Interviewer: A histidine sits between a tryptophan and a phenylalanine on a helix of our target, a YkgJ family cysteine cluster protein from Streptomyces. A 67-residue minibinder is modelled against that spot.

The target sequence is: MDSIAGPEAQWQTSRAKALCYRGPRYVTGADLVRIARTLALEPWHFTQTAPAAANDPTGVVLDNARRRVNVRVANAAHGCVFHIRTLEGTGRCGLGELAPVSCRMFPSVPGGNTEPAGEGGHRLDEEELAAAERQWIADRDHWFELVARWNTLAEKAETPPDVQDFQRYLLEAQAAREAGTPWPEDVVA

The starting binder is: QSKRRALAELANRALADPDADVSEVVAEARRILRRLSGRDDDDDDIDDDDDRALLVHFALRIRPLNR

The predicted pose of the binder on its target:
């Protein structure tokens, strides 16, 4: 009887150590929009920017290509803003099933680099993991194209766009994807 | 400490109110955080990391209202 921390609690603890304390690394625009809508927040309420490498396909161009940033889930004191700490330890993710697809796949890593069962095992079975990976790939591909299209528009903008301009485009582009309509093609207000 | 208390009181009122509108409740939480930080009511930015965490955790707490 290993019941002090059941399988769910063990999984949450293992994930927190591997991901939540550092911040999730494979979040897509679709994750951000889904979270924002469900919580009645704007994406900028729970994201932050960090410098992006020149070759990062998710590097958002600002300031007429003088800066590239990643838009990431924000950190609170020592980790992901959605992580809820408890008195006894590592806590849990407050998003539950709203969590980014990549976080729900833990300990699997999106893109096929799956570690064998680590501490706490998997929450998703084999079929669910395959479906989550397909969803993540679709969301990633859309995210890459969204950023690339934004970067083209931002480079041509007369007034250098800020991160909130990008986040409005993100909301519009995701809505267009869901509606099956063309990309918004707006650059700044 | 006063920010946490004010948000907890708002969450309790909202969860007890069958007519609560989650978007309006979240907007009120943002106003509370601005006022207790000494910010202008016209300033809608929450750019302090601690206030963002409070707002996010508030939104998670009232999630059962999201219908």
């Amino acid at each position: 009887m290993d019941s002090i921390a059941g399988p769910e609690a063990q999984w949450q603890t293992s994930r927190a150590k591997a991901l939540c304390y550092r911040g999730p690394r494979y979040v897509t625009g679709a994750d951000l929009v889904r979270i924002a809508r469900t919580l009645a927040l704007e994406p900028w309420h729970f994201t932050q920017t960090a410098p992006a490498a020149a070759n990062d396909p998710t590097g958002v161009v600002l300031d007429n290509a003088r800066r590239r940033v990643n838009v990431r889930v924000a950190n609170a004191a020592h980790g992901c803003v959605f992580h809820i700490r408890t008195l006894e330890g590592t806590g849990r993710c407050g998003l539950g099933e709203l969590a980014p697809v990549s976080c729900r796949m833990f300990p699997s890593v999106p893109g096929g680099n799956t570690e064998p069962a680590g501490e706490g095992g998997h929450r998703l079975d084999e079929e669910e993991l395959a479906a989550a990976e397909r969803q993540w790939i679709a969301d990633r591909d859309h995210w890459f194209e969204l950023v690339a299209r934004w970067n083209t528009l931002a480079e041509k903008a007369e007034t250098p766009p800020d991160v909130q301009d990008f986040q409005r485009y993100l909301l519009e582009a995701q809505a267009a994807r869901e509606a099956g309509t063309p990309w918004p093609e707006d650059v700044v207000a | 400490q006063s920010k946490r208390r004010a948000l907890a009181e708002l969450a309790n009122r909202a969860l007890a109110d069958p007519d609560a509108d989650v978007s309006e409740v979240v907007a009120e939480a943002r106003r509370i955080l601005r006022r207790l930080s000494g910010r202008d009511d016209d300033d809608d930015d929450i750019d302090d990391d601690d206030d963002r965490a409070l707002l996010v955790h508030f939104a998670l707490r009232i999630r059962p209202l999201n219908r």

How do the two meet?

Designer: That histidine is the target's H45, and the binder's R30 hydrogen-bonds to it. From the binder's second helix, V22 and V26 rest on target A40. Its third helix lays L55, V56, A59 and L60 across a largely hydrophobic patch that includes target L39, L41, F46, V81 and F82. Binder H57, R63 and N66 hydrogen-bond to the target backbone at V81, L95 and T38, respectively.

Nothing here is measured in a lab: every structure and outcome comes from a model's prediction. Each variant is built on the best design so far and compared with it.

Interviewer: What's the binding verdict on A59M?

Designer: Unfavorable, with much weaker predicted binding. A59, on the binder's third helix, rests its methyl group against target L41. With methionine there, the model finds no convincing way to dock the binder. Methionine suits a leucine neighbor chemically, so I suspect there is too little room for it.

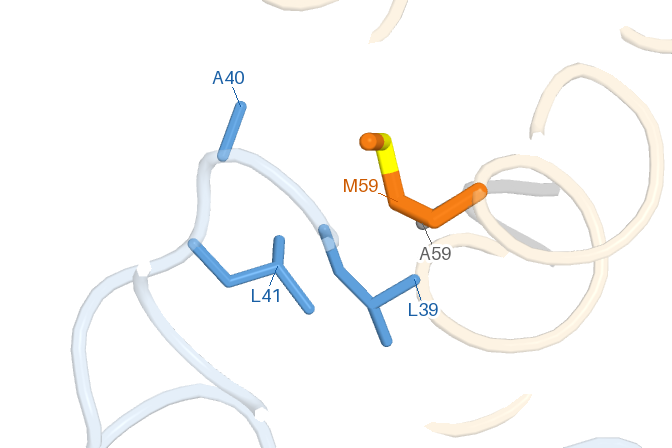
A59M beside target L39, A40 and L41, with the old side chain in gray, the new one in orange and the target's residues in blue. Only one of the repeated predictions is pictured each time, with dashes for its possible hydrogen bonds; the text goes by what most predictions agree on, which may be fewer bonds.

Interviewer: Suppose I claim that A59L makes a better binder. Do you agree?

Designer: I disagree; it's predicted to bind far worse. Alanine's contact with target L41 again gives way to an uncertain placement of the binder. Leucine is hydrophobic and comfortable in helices, which points to its bulk as the likely trouble.

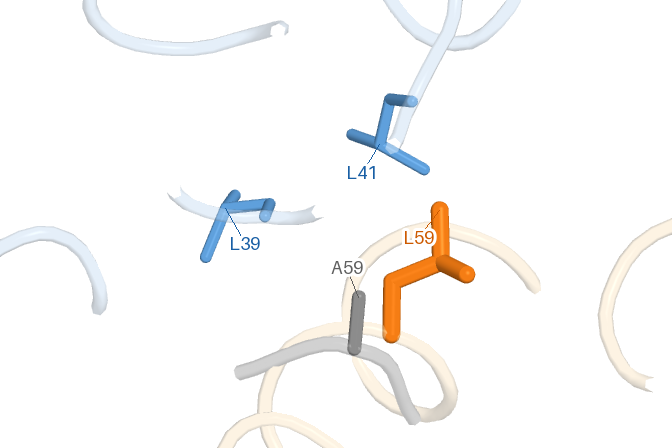
A59L shown with target L39 and L41.

Interviewer: Would H57L improve the binder?

Designer: Probably not; it looks worse in the prediction. H57, also on the third helix, hydrogen-bonds to the backbone of target V81. Leucine leans on target I84 instead, but its side chain cannot make that bond. The new hydrophobic contact apparently doesn't repay the loss of a polar, directional one.

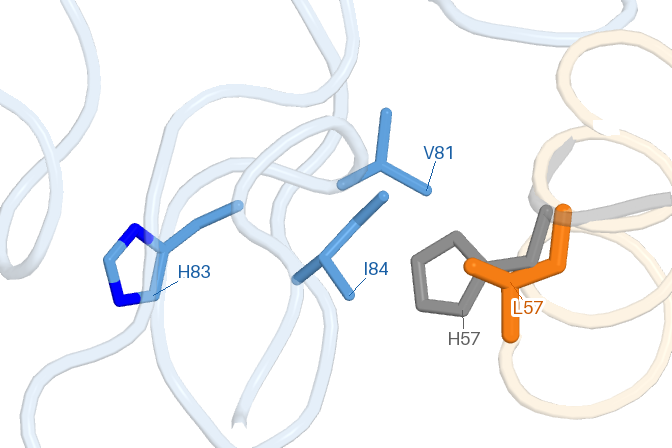
H57L shown with target V81, H83 and I84.

Interviewer: Where does L55K come out?

Designer: Predicted binding is much weaker. The binder's L55 lies against target L41 and H45, and with lysine no reliable complex emerges. Lysine has a long carbon chain, but it ends in a charge that needs water or a partner, and this snug spot may offer neither.

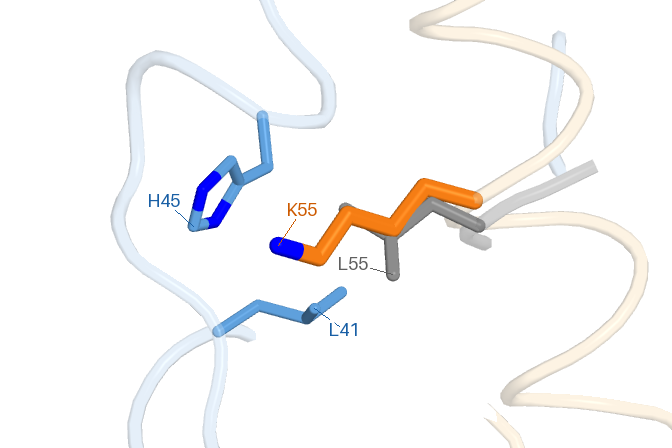
L55K shown with target L41 and H45.

Interviewer: Say I call R52S an improvement. Agree or disagree?

Designer: Disagree; the model has it binding worse. R52, on the third helix, only grazes target W44, H45, T47 and V81, and serine still brushes H45 and V81. Elsewhere, binder D49 picks up a contact with target N75, while binder R63 loses both its hydrogen bond to L95 and its contact with L98. Shortening this side chain may let the binder shift, at a cost to the far end of the interface.

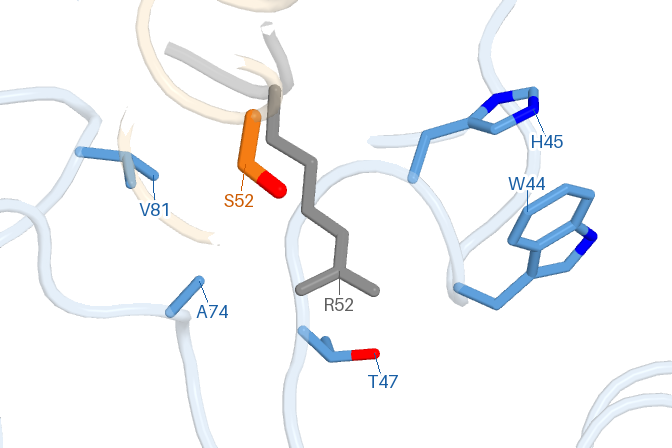
R52S shown with target W44, H45, T47, A74 and V81.

Interviewer: Would V56L help?

Designer: Probably not; the predicted result is far worse. V56 sits on the third helix against target F46, V81 and F82. Leucine touches the same residues, but the neighboring binder H57 loses its hydrogen bond to V81. My inference is that the longer side chain nudges the helix out of position. Keeping the same neighbors doesn't guarantee the same fit.

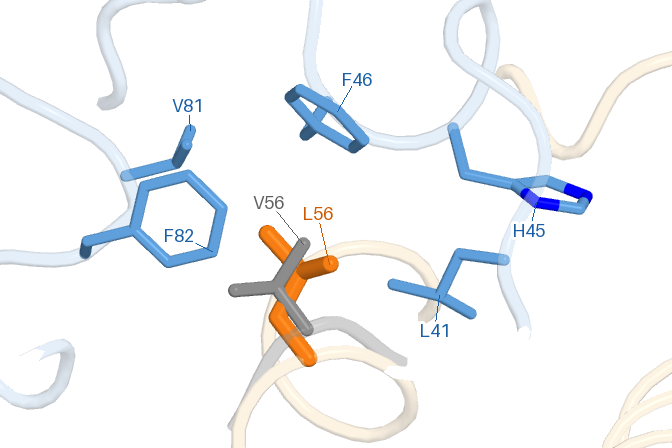
V56L shown with target L41, H45, F46, V81 and F82.

Interviewer: What's the call on I46M?

Designer: Unfavorable, with weaker binding expected. I46 lies in the binder's aspartate-rich loop and just brushes target W44. Methionine makes glancing contact with both W44 and H45, while binder R63 loses its bond to the L95 backbone. These light local contacts don't explain that distant loss.

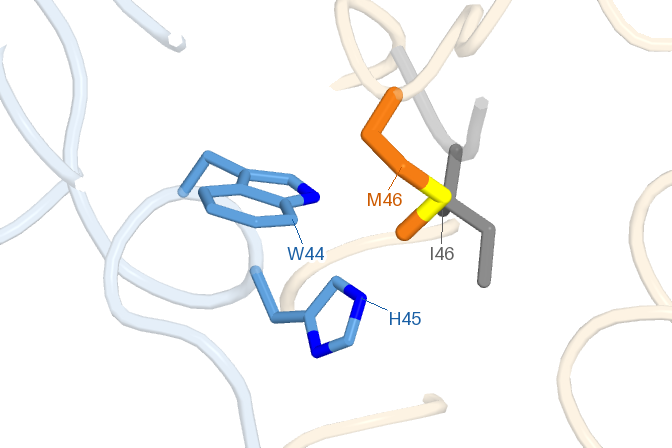
I46M shown with target W44 and H45.

Interviewer: My next claim is that A59F beats the best design so far.

Designer: I disagree; it's computed to bind far worse. Where alanine fits against target L41, phenylalanine leaves the binder without a dependable pose. Flexible, branched and aromatic replacements all fare alike at this position, so their shared feature, extra size, is the likeliest cause.

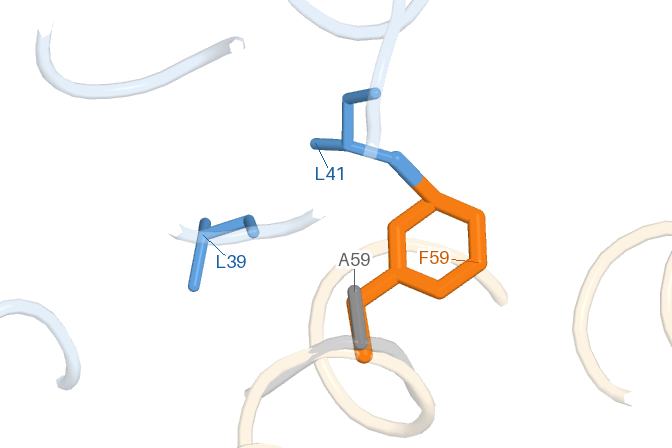
A59F shown with target L39 and L41.

Interviewer: Would L55D make the binder better?

Designer: Probably not; it looks far worse in the model. Aspartate removes the leucine surface that covers target L41 and H45, and the docking becomes uncertain. Since either sign of charge has this effect, the position seems to need a nonpolar side chain. Aspartate is also a poor helix former, which may add to the cost.

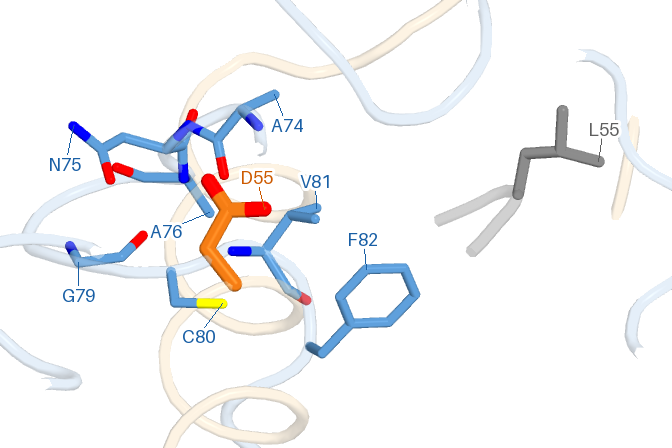
L55D, with the variant laid onto the earlier design's pose, shown with target residues including N75, A76, V81 and F82.

Interviewer: What's the verdict on L36M?

Designer: Favorable, with stronger predicted binding. Position 36 is on the binder's second helix, and neither leucine nor methionine makes steady contact with the target. The change appears elsewhere, as binder R30 gains a salt bridge with target E42. Methionine might alter how the helix settles, but the contacts don't show how. L36M is carried forward as the best design so far.

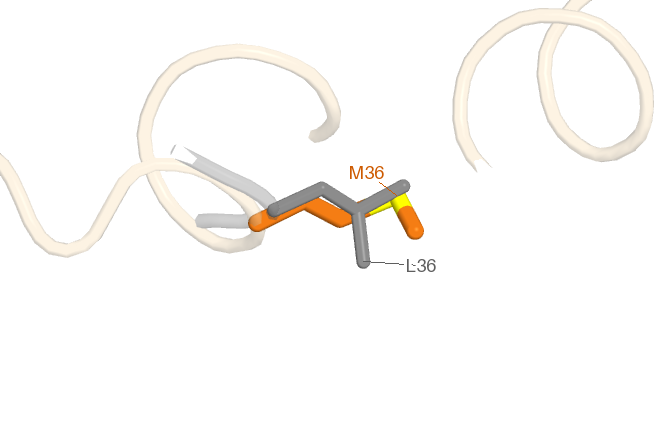
L36M on the binder, with no target residue close enough to be drawn.

Interviewer: Agree or disagree: adding R52Y gives a better binder.

Designer: Disagree; predicted binding is far worse. In the L36M design, binder R52 lies against target H45. With tyrosine, the model can't place the binder with any confidence. Both small serine and rigid tyrosine fall short, so arginine's flexible reach or its positive charge may be what suits this edge of the site.

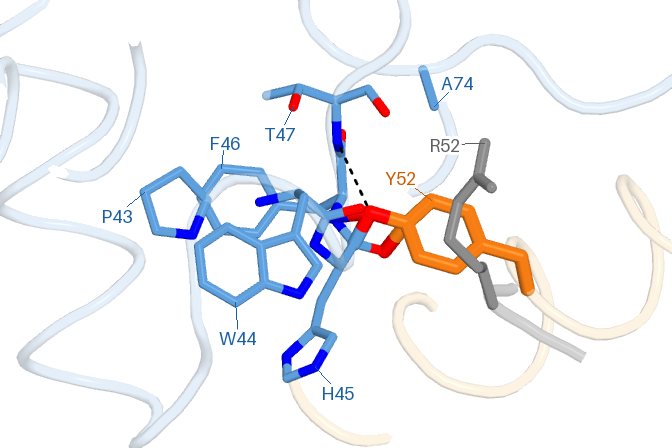
R52Y shown with target residues including W44, H45 and F46.

Interviewer: Would V56Q be an improvement?

Designer: Probably not; it's expected to be far worse. Valine's contacts with target F46, V81 and F82 give way to a complex the model can't resolve reliably. Glutamine is longer and carries a polar amide, which would probably struggle to find hydrogen-bond partners among those nonpolar side chains.

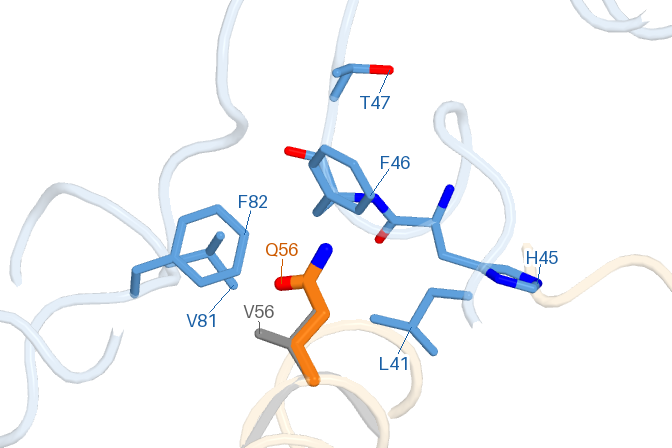
V56Q, with the variant laid onto the earlier design's pose, shown with target residues including F46, V81 and F82.

Interviewer: And the verdict on V56L, now with L36M in place?

Designer: Unfavorable, with much weaker predicted binding again. Leucine still meets target F46, V81 and F82 as valine does, but this time binder R30 loses its salt bridge to E42. In each background a polar contact elsewhere disappears, which supports the idea that leucine disturbs how the binder sits.

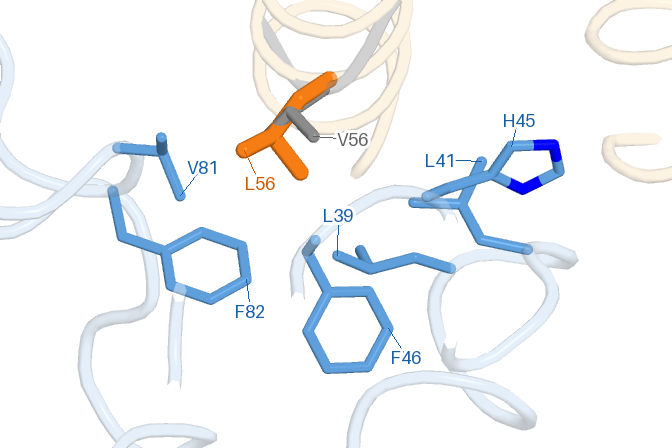
V56L in the L36M design, shown with target residues including F46, V81 and F82.

Interviewer: I put it to you that V22R binds better than the best design so far.

Designer: I agree; it's predicted to bind better. In the L36M design, V22 on the second helix hardly reaches target A40. Arginine rests against both L39 and A40. No salt bridge appears for it, so the benefit plausibly comes from reach: its long chain can cover nonpolar surface while the charged tip stays in water. The best design so far becomes V22R/L36M.

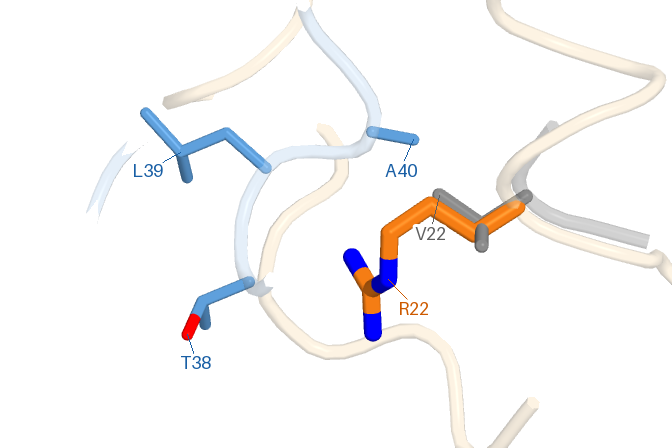
V22R shown with target T38, L39 and A40.

Interviewer: Would A53E make it better?

Designer: Probably not; predicted binding looks about unchanged. A53, on the binder's third helix, only skims target V81. Glutamate makes fuller contact with V81 and reaches A76, but neither offers its charge a partner. The added contact may be offset by the cost of bringing an acid near nonpolar residues. The mutation isn't kept.

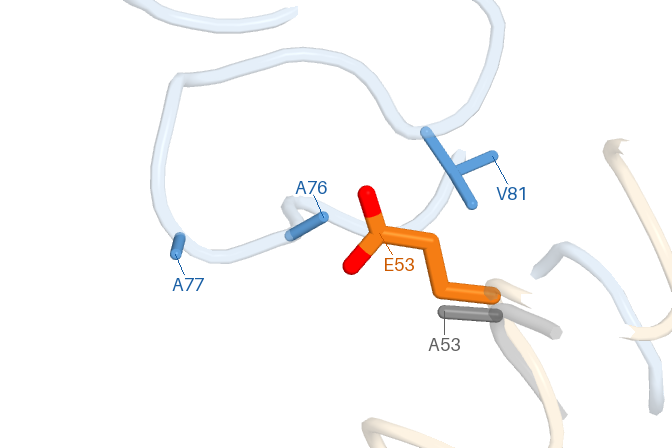
A53E shown with target A76, A77 and V81.

Interviewer: How does the prediction judge L60D?

Designer: Unfavorably, with much weaker binding. At this stage L60, on the third helix, nestles against target L39, F82, I84 and G94. With aspartate, no trustworthy pose remains. A short, charged side chain would leave that hydrophobic surface poorly covered and would have to shed water to approach it.

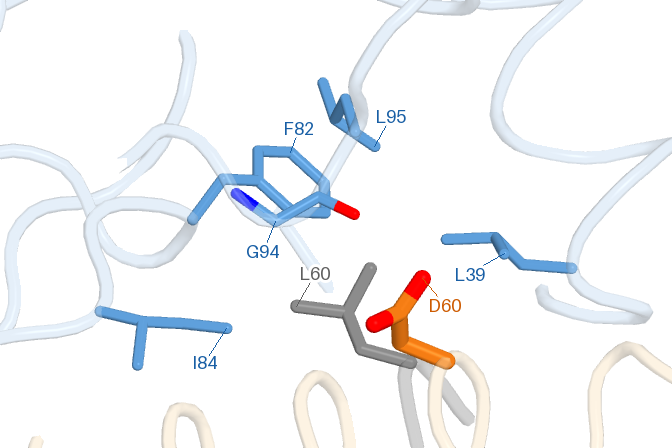
L60D shown with target L39, F82, I84, G94 and L95.

Interviewer: Take the claim that L60M is a better binder. Do you agree?

Designer: I disagree; it's about equal in the model. Methionine keeps leucine's contacts with target F82, I84 and G94, though it gives up L39. Set beside aspartate, this suggests the position needs hydrophobic bulk but allows some freedom of shape. With no gain, leucine stays.

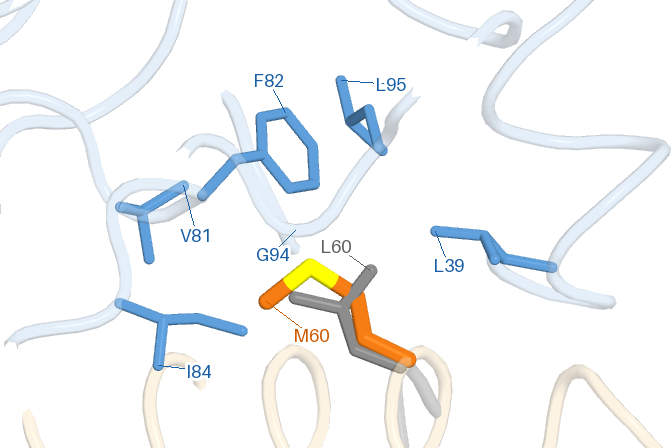
L60M shown with target residues including L39, F82, I84 and G94.

Interviewer: Would V56N improve things?

Designer: Probably not; it's predicted to be far worse. Valine sits on target F46, V81 and F82, whereas asparagine ends up against L19 and V109, with the binder in a different pose. Those contacts reflect a relocated binder and say little about improving the original site. Asparagine is close to valine in size, so polarity probably matters here as well as shape.

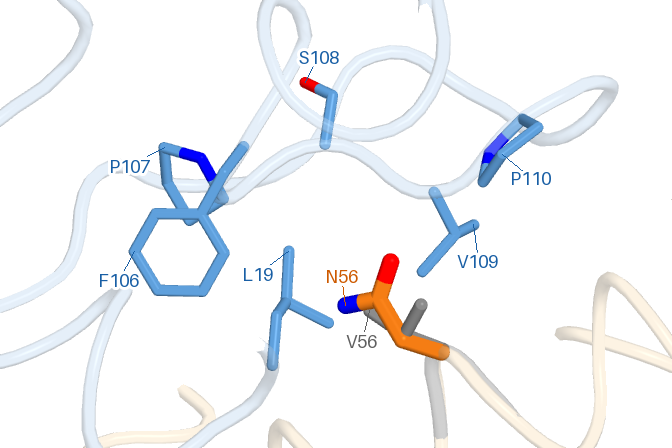
V56N, with the old binder laid onto the new pose, shown with target residues including L19 and V109.

Interviewer: Which design comes out best overall?

Designer: V22R/L36M. Its modelled interface is confident, and its predicted binding is far better than the starting design's.

Its sequence is: QSKRRALAELANRALADPDADRSEVVAEARRILRRMSGRDDDDDDIDDDDDRALLVHFALRIRPLNR

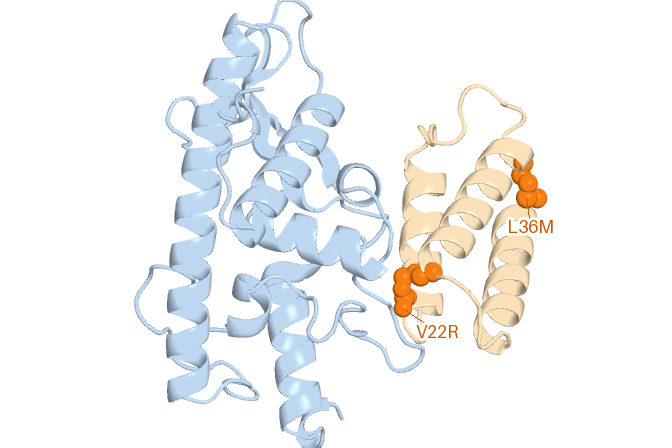
The whole final complex, with the target in pale blue, the binder in pale orange and the side chains changed by V22R/L36M as orange spheres.

Interviewer: So what does this target want from a binder?

Designer: The predictions favor a closely fitted hydrophobic face on the binder's third helix. That means leucine at 55 against target L41 and H45, compact valine at 56 against F46, V81 and F82, and small alanine at 59 against L41. Position 60 takes leucine or methionine, facing F82, I84 and G94.

Around that core, they favor keeping binder H57 and R63 bonded to the target backbone at V81 and L95, and R30 paired with target E42. Binder I46 and R52 are best left beside target W44, and arginine at 22 reaches L39 and A40. Methionine at 36 is favored too, though its effect seems indirect.

They argue against charge at 55 or 60, a longer or polar side chain at 56, and added bulk at 59. They also disfavor trading the H57 hydrogen bond for a hydrophobic contact. In these models, extra contact seems worthwhile only when the core fit and the polar contacts around it survive.